User: The target is an anti-anti-sigma factor from Streptomycetaceae.

Target sequence: MSQVSFAVRRGGGGAGPVVLALTGDIDRDESVVLAEAAASVGEGDRDLRVDLSGVRFMDSSGLHFLVALRNEAEARGARFSLSGVRPQAARLVRLVGLEDFLGLPPETRSA

Starting minibinder: SIEEEIEELKDLLDALEFFGKSENEEIGEKIARKRKENLSYFERLIAKIADVDPELGEKGKKFIKKFSN

Structure prediction before any mutation:
Amino acid sequence: MSQVSFAVRRGGGGAGPVVLALTGDIDRDESVVLAEAAASVGEGDRDLRVDLSGVRFMDSSGLHFLVALRNEAEARGARFSLSGVRPQAARLVRLVGLEDFLGLPPETRSA
Amino acid sequence: SIEEEIEELKDLLDALEFFGKSENEEIGEKIARKRKENLSYFERLIAKIADVDPELGEKGKKFIKKFSN
């Protein structure tokens, strides 16, 4: 059983971005579900927004997934954006140095 | 835990190696900058792990040397 699921929202009349919402933990074992998610949003000329608000944990396979989606969207002339990135996933993105590439906001104020 | 640090090092090495080969200049520059900023952390992590997993420790050391210049 997969630890992650996804939902795709497409606005009526073809307006606005396609929203891919992920829920659960993303790790190496979820490659089939992630491939299905990528296929569901990989066509058309609409912008793509990936909503990670339901993702509490993400490893390097999640980074591969996000970068691939951004590259594919740009290849077809679509914009890519992220929303709802939680602290653990944000840490990984920043340690690797992909925060600007993936559109992650600057770090929050220090505690 | 050391097990969590081992998994983090594996994730970091995989991601940094894969994205360091990118033809996208923007990705390459950002990764190189962040690698420099985090060098002390990576070196300490690699040293700690080398004490309990010498093979992974050596892999990390070779990776850091590969991108030191």
């Amino acid at each position: 059983m997969s630890q992650v699921s996804f939902a795709v929202r497409r606005g009526g009349g073809g307006a606005g971005p396609v929203v891919l919402a992920l829920t659960g933990d993303i790790d190496r074992d979820e490659s089939v579900v992630l491939a299905e998610a990528a296929a569901s949003v990989g066509e058309g000329d609409r912008d793509l927004r990936v909503d990670l608000s339901g993702v509490r944990f993400m490893d390097s396979s999640g980074l591969h997934f996000l970068v691939a989606l951004r590259n594919e969207a740009e290849a077809r002339g679509a914009r890519f954006s992220l929303s709802g990135v939680r602290p653990q996933a944000a840490r990984l993105v920043r340690l690797v140095g992909l925060e600007d590439f993936l559109g992650l906001p600057p770090e929050t104020r220090s505690a | 835990s050391i097990e969590e640090e081992i998994e983090e090092l594996k994730d970091l090495l995989d991601a940094l190696e894969f994205f360091g080969k990118s033809e996208n200049e923007e990705i390459g520059e950002k990764i190189a900058r962040k690698r420099k900023e985090n060098l002390s952390y990576f070196e300490r992590l690699i040293a700690k792990i080398a004490d309990v997993d010498p093979e992974l420790g050596e892999k990390g050391k070779k990776f850091i040397k590969k991108f030191s210049n």

Expert: Every structure and outcome here comes from computational prediction, with nothing measured.

User: What does p.Asp11Tyr/p.Asn38Trp do to the binder?

Expert: It ranks far worse than the start. In the starting design, Asp11 lies near the target's like-charged Asp59, and Asn38 hydrogen-bonds to the backbone of target Leu95. Two bulky rings may crowd these sites, but the variant cannot be placed reliably.

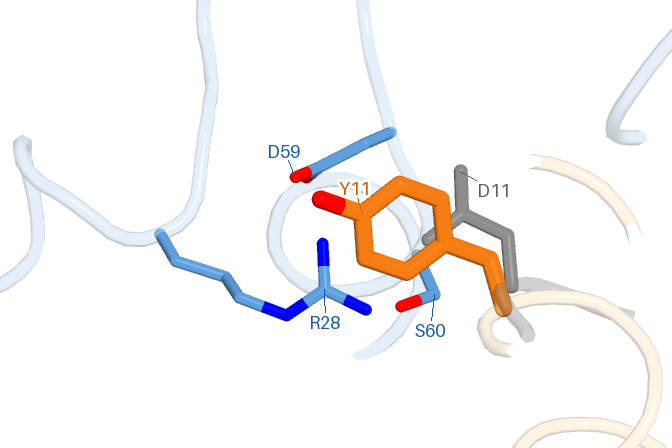
Binder p.Asp11Tyr overlaid on the earlier pose near target Arg28, Asp59 and Ser60, with the old side chain gray, the new orange and target residues blue. Throughout, dashed lines are the polar contacts of just the one model drawn; only those that persist from model to model count as bonds in the text.

User: And p.Glu8Gly/p.Asp11Ala?

Expert: That is a predicted loss, with an uncertain pose. Glu8, in the first helix, forms a salt bridge with target Arg91 and touches Leu95. Glycine cannot supply that bridge and may loosen the helix, perhaps outweighing any relief of repulsion at position 11.

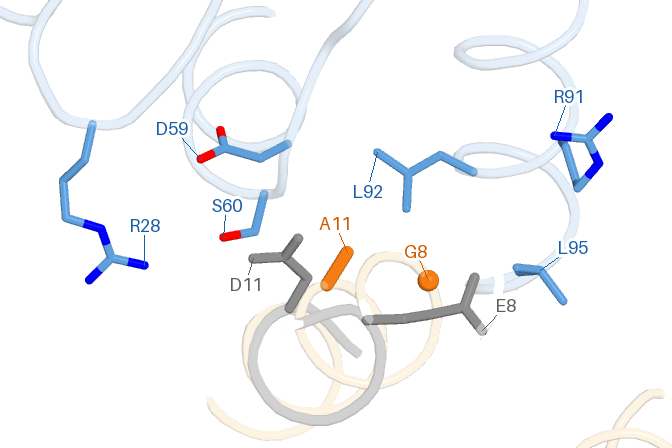
Binder p.Glu8Gly/p.Asp11Ala near target Asp59, Ser60, Arg91 and Leu95.

User: How about p.Asp11Asn/p.Asp14Tyr/p.Ile31Lys?

Expert: It is far inferior by the score, and its placement is unclear. Asp14 hydrogen-bonds to target Ser60 and His64, while Ile31, in the second helix, rests on target Leu98. A charge beside that leucine could be costly, as could losing the hydrogen bonds.

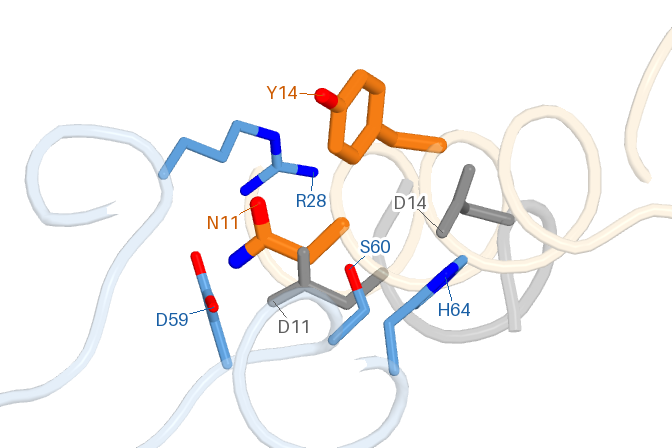
Binder p.Asp11Asn/p.Asp14Tyr overlaid on the earlier pose near target Asp59, Ser60 and His64.

User: What comes of p.Glu8Pro/p.Asp11Glu/p.Glu26Ala?

Expert: A large predicted loss, without a dependable pose. Proline removes the acid that pairs with target Arg91 and tends to break helices. Glu11 retains the negative charge, and alanine shortens a side chain that lies against target Phe101.

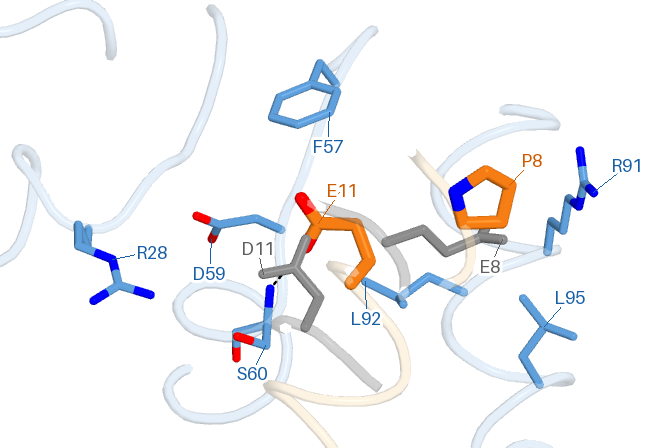
Binder p.Glu8Pro/p.Asp11Glu near target Asp59, Ser60, Arg91 and Leu95.

User: What about p.Phe19Tyr/p.Ile31Val/p.Asn38Leu?

Expert: This ranks worse, so the start remains the running best. Phe19 nestles among target Leu63, His64, Val67 and Leu98, a largely nonpolar patch that may dislike a hydroxyl. With no trustworthy pose, its effect cannot be separated from trimming position 31 or removing Asn38's hydrogen bond.

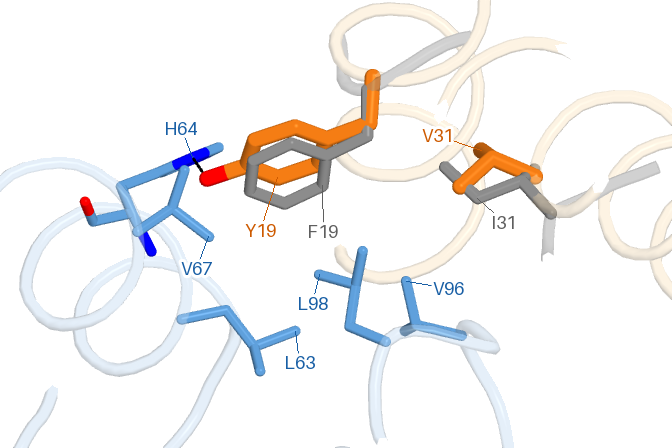
Binder p.Phe19Tyr/p.Ile31Val near target Leu63, His64, Val67 and Leu98.

User: Where does p.Ile27Leu/p.Ile31Ala/p.Phe63Glu land?

Expert: It ranks better, and all three mutations enter the running best. Leu27 keeps isoleucine's contacts with target Leu98 and Phe101, while Ala31 meets Gly97 instead of Leu98. Binder position 63 has no steady target contact either way.

Binder Asp11 gains hydrogen bonds to target Ser60, and Phe19 reaches Val96, though binder Lys34 loses Val96 and its salt bridge to Glu99. The smaller alanine may let the helices settle differently, but no mutation is tested alone.

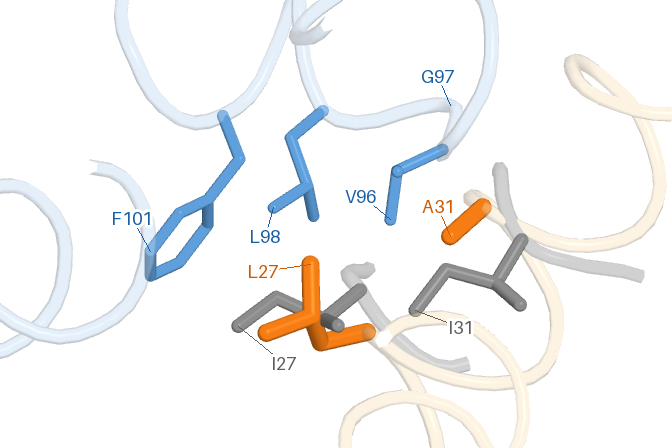
Binder p.Ile27Leu/p.Ile31Ala near target Gly97, Leu98 and Phe101.

User: From there, what does p.Leu12Phe/p.Lys30Gln/p.Ala31Leu do?

Expert: It is computed to be strongly unfavorable, with no clear placement. Leu12 sits against target Leu95 in the starting model, and Ala31 now touches Gly97, so enlarging both may overfill the interface. Lys30 has no stable contact to lose at this stage.

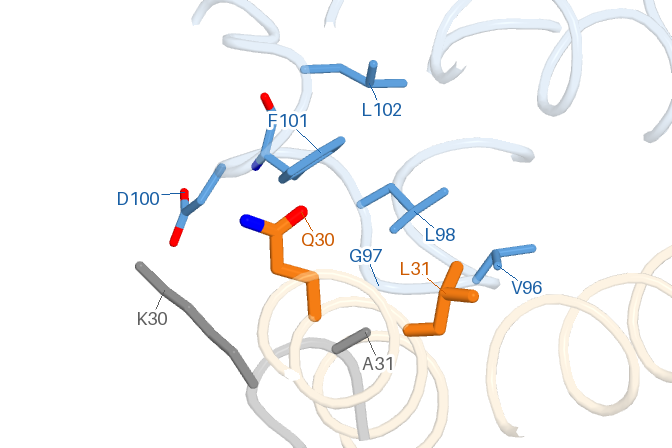
Binder p.Lys30Gln/p.Ala31Leu overlaid on the earlier pose near target Gly97, Leu98 and Asp100.

User: And p.Asp11Asn/p.Asn38Glu/p.Tyr41Phe?

Expert: This ranks far worse, and its pose is unresolved. In the running best, Asp11 hydrogen-bonds to target Ser60, Asn38 to the backbone of Arg94, and Tyr41 to Arg91. Phenylalanine lacks the needed hydroxyl, and glutamate cannot donate to a backbone carbonyl, so the polar network may weaken.

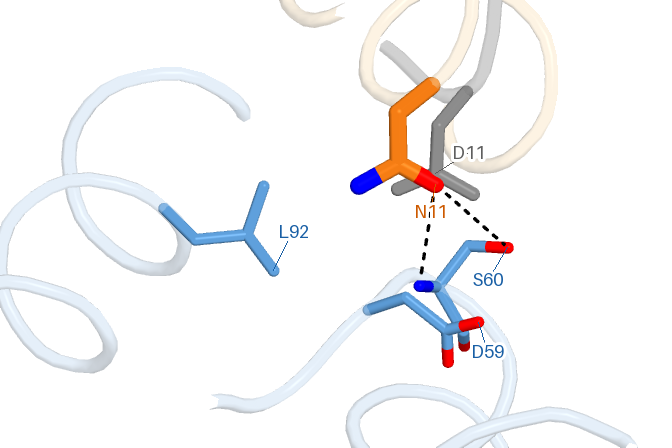
Binder p.Asp11Asn near target Asp59, Ser60 and Leu92.

User: How does p.Asn38Leu/p.Arg44Lys fare?

Expert: It is a predicted gain, and both mutations carry forward. Leu38 gives up the bond to target Arg94 and only grazes Leu95, while neither residue at position 44 holds a target contact.

The pose shifts: binder Leu12 gains target Leu92 and Val96, and Asn24 gains Phe101. Binder Ala15 and Phe19 lose Val96, and Ala31 loses Gly97. The benefit may lie in this reseating, since Leu38 contributes little directly and also appears in an earlier losing combination.

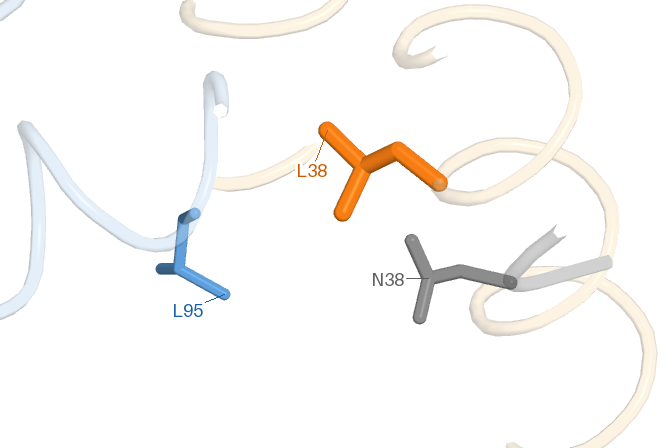
Binder p.Asn38Leu near target Leu95, with the old binder overlaid on the new pose.

User: What about p.Lys30Ile alone?

Expert: It is superior by the score and becomes the running best. Where lysine only brushes target Gly97 and Leu98, isoleucine sits firmly against both, probably because a branched nonpolar side chain covers that surface better. Binder Glu26 also gains a salt bridge to target Arg70, while Lys34 loses contact with Leu95.

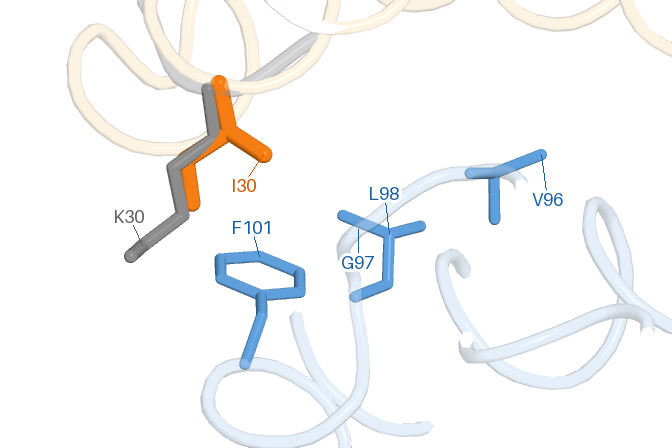
Binder p.Lys30Ile near target Gly97, Leu98 and Phe101.

User: And p.Ile6Val/p.Ile49Val?

Expert: The ranking is essentially unchanged, so neither is kept. Both positions lack steady target contacts before and after. The bridge from binder Glu26 to target Arg70 disappears, suggesting that it matters little.

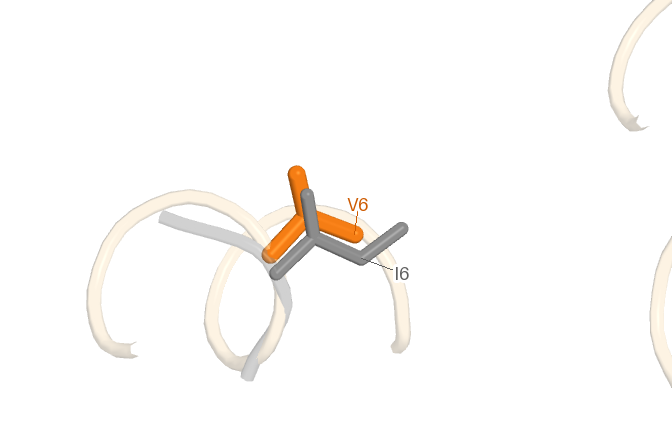
Binder p.Ile6Val, with no target residue close enough to draw.

User: What happens with p.Glu8Arg/p.Phe19Tyr/p.Leu38Ile?

Expert: A large predicted loss. Arg8 forfeits the salt bridge to target Arg91, which it could now repel, and the contact with Leu92, merely skimming Leu95. Tyr19 gains hydrogen bonds to target His64 and keeps Val67 and Leu98, but loses Leu63. Ile38 stays as marginal as leucine. The charge reversal and reduced nonpolar contact are both plausible causes.

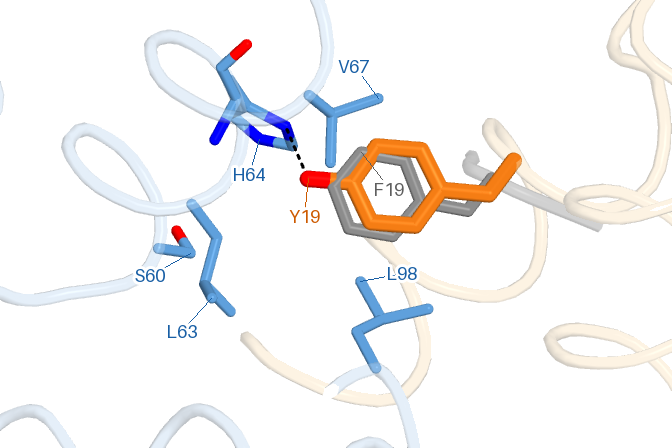
Binder p.Phe19Tyr near target Leu63, His64, Val67 and Leu98.

User: How about p.Leu27Glu/p.Ile30Lys/p.Val52Lys?

Expert: It is far inferior by the score, with no reliable pose. Leu27 and Ile30 together cover target Gly97, Leu98 and Phe101, where charges probably fit poorly. The mutation at position 30 also undoes an isolated gain. Val52 has no steady contact with the target.

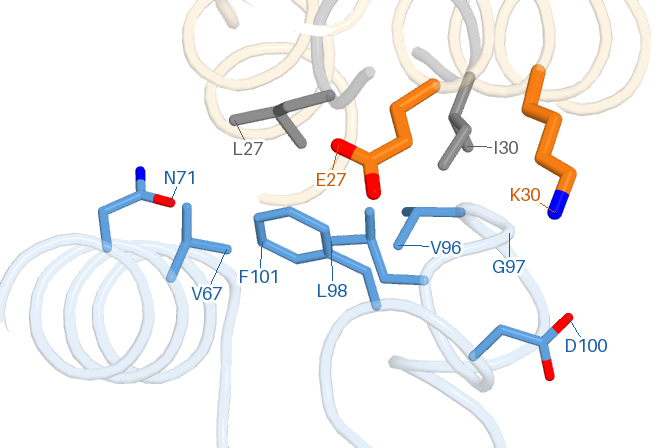
Binder p.Leu27Glu/p.Ile30Lys near target Gly97, Leu98 and Phe101.

User: What does p.Leu12Gln/p.Leu27Met/p.Leu38Ala give?

Expert: It ranks far worse and cannot be positioned with confidence. Leu12 lies against target Leu92, Leu95 and Val96, an oily cluster likely ill suited to glutamine. Methionine's flexibility near target Phe101, or trimming the peripheral Leu38, may contribute too.

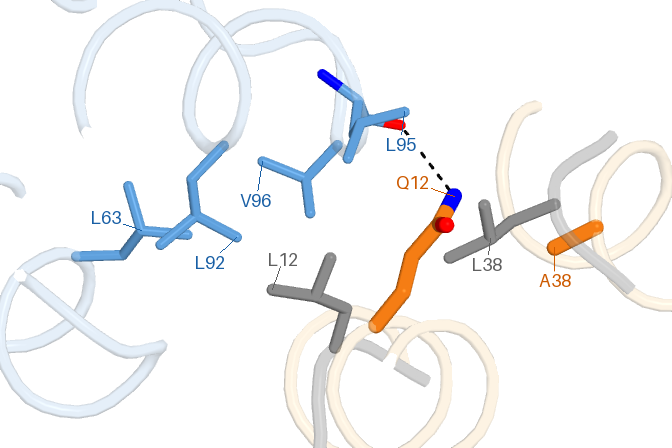
Binder p.Leu12Gln/p.Leu38Ala near target Leu92, Leu95 and Val96.

User: And p.Ala15Ser/p.Leu16Glu/p.Phe19Tyr?

Expert: This is computed to be strongly unfavorable, and the pose is uncertain. Ala15 lightly touches target Ser60 and His64, Leu16 rests on Val96, and Phe19 fills the patch around Leu63. All three become more polar, which may make this helix face harder to bury.

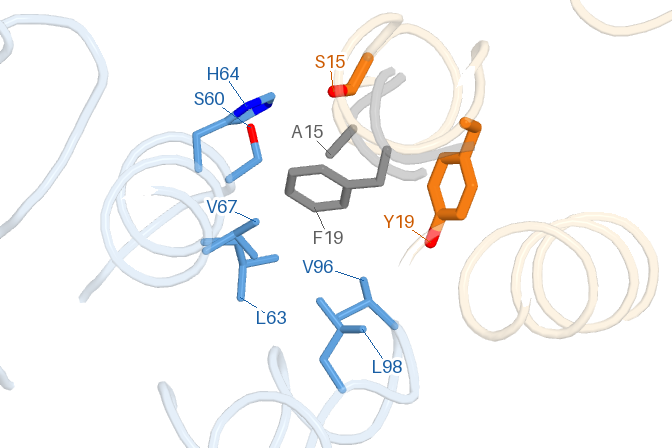
Binder p.Ala15Ser/p.Phe19Tyr overlaid on the earlier pose near target Ser60, Leu63, His64 and Val67.

User: What about p.Glu8Asp/p.Phe18Asn?

Expert: It ranks worse. Asp8 keeps the charge but loses target Arg91 and Leu92, apparently being too short. Asn18 makes only a glancing contact with target His64, where phenylalanine's ring offers a broader surface. Either could account for the drop.

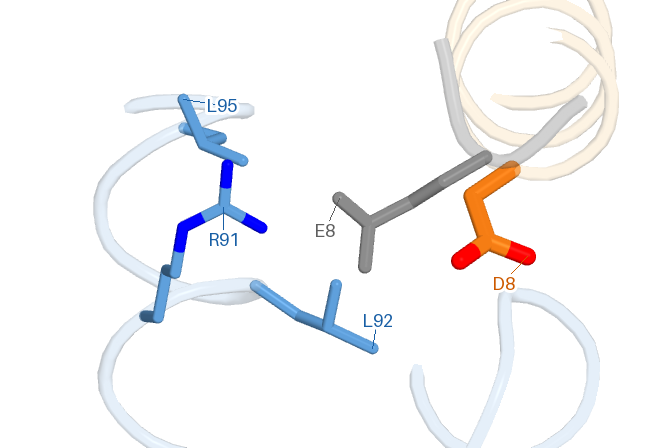
Binder p.Glu8Asp near target Arg91, Leu92 and Leu95.

User: How does p.Asp11His/p.Phe19Ile/p.Glu26His do?

Expert: It is a large predicted loss, with no dependable placement. The histidines replace acids that engage target Ser60, Arg70 and Phe101. Isoleucine is nonpolar but may not span target Leu63, His64, Val67 and Leu98 as Phe19's ring does.

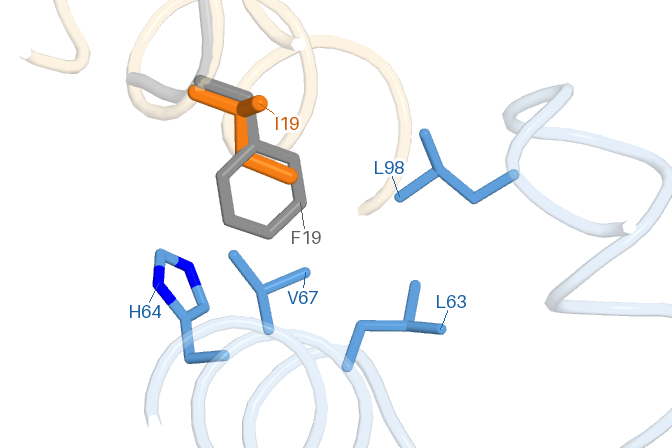
Binder p.Phe19Ile overlaid on the earlier pose near target Leu63, His64, Val67 and Leu98.

User: Which design is best overall, and what does this target want?

Expert: The best carries p.Ile27Leu/p.Lys30Ile/p.Ile31Ala/p.Asn38Leu/p.Arg44Lys/p.Phe63Glu. It ranks far better than the start and has a confidently predicted interface.

Final sequence: SIEEEIEELKDLLDALEFFGKSENEELGEIAARKRKELLSYFEKLIAKIADVDPELGEKGKKEIKKFSN

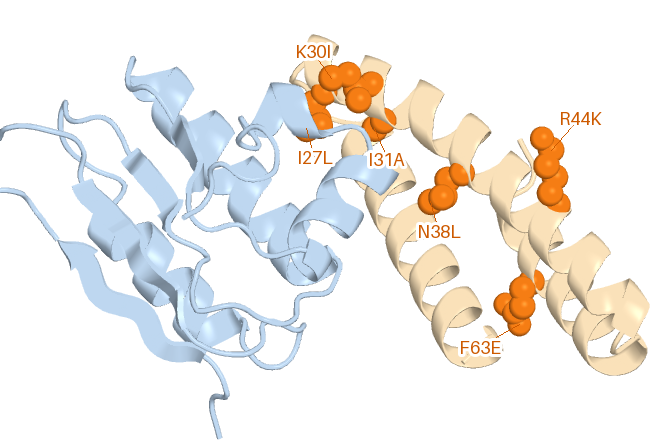
The final complex, with the target pale blue, the binder pale orange and side chains that differ from the start as orange spheres.

The predictions favor a nonpolar center spread over two binder helices. In the first, Leu12 and Leu16 together cover target Leu92, Leu95 and Val96, Phe18 meets His64, and Phe19 spans Leu63, His64, Val67 and Leu98. In the second, Leu27 and Ile30 cover target Gly97, Leu98 and Phe101, with Lys34 against Val96 and Gly97. Isoleucine at position 30 has the clearest support, as the only mutation tested alone.

Around that center, they favor an acid long enough to reach target Arg91 from position 8, and Asp11 bonding to target Ser60 despite the nearby Asp59. Binder Asn24 hydrogen-bonds to target Asn71, and both it and Glu26 touch Phe101.

They disfavor polar or charged residues at binder positions 12, 16, 27 and 30, replacing Glu8, Asp11 or Phe19, and enlarging Ala31 again. Most of these cautions rest on combined mutations, often with uncertain poses, so each is an inference.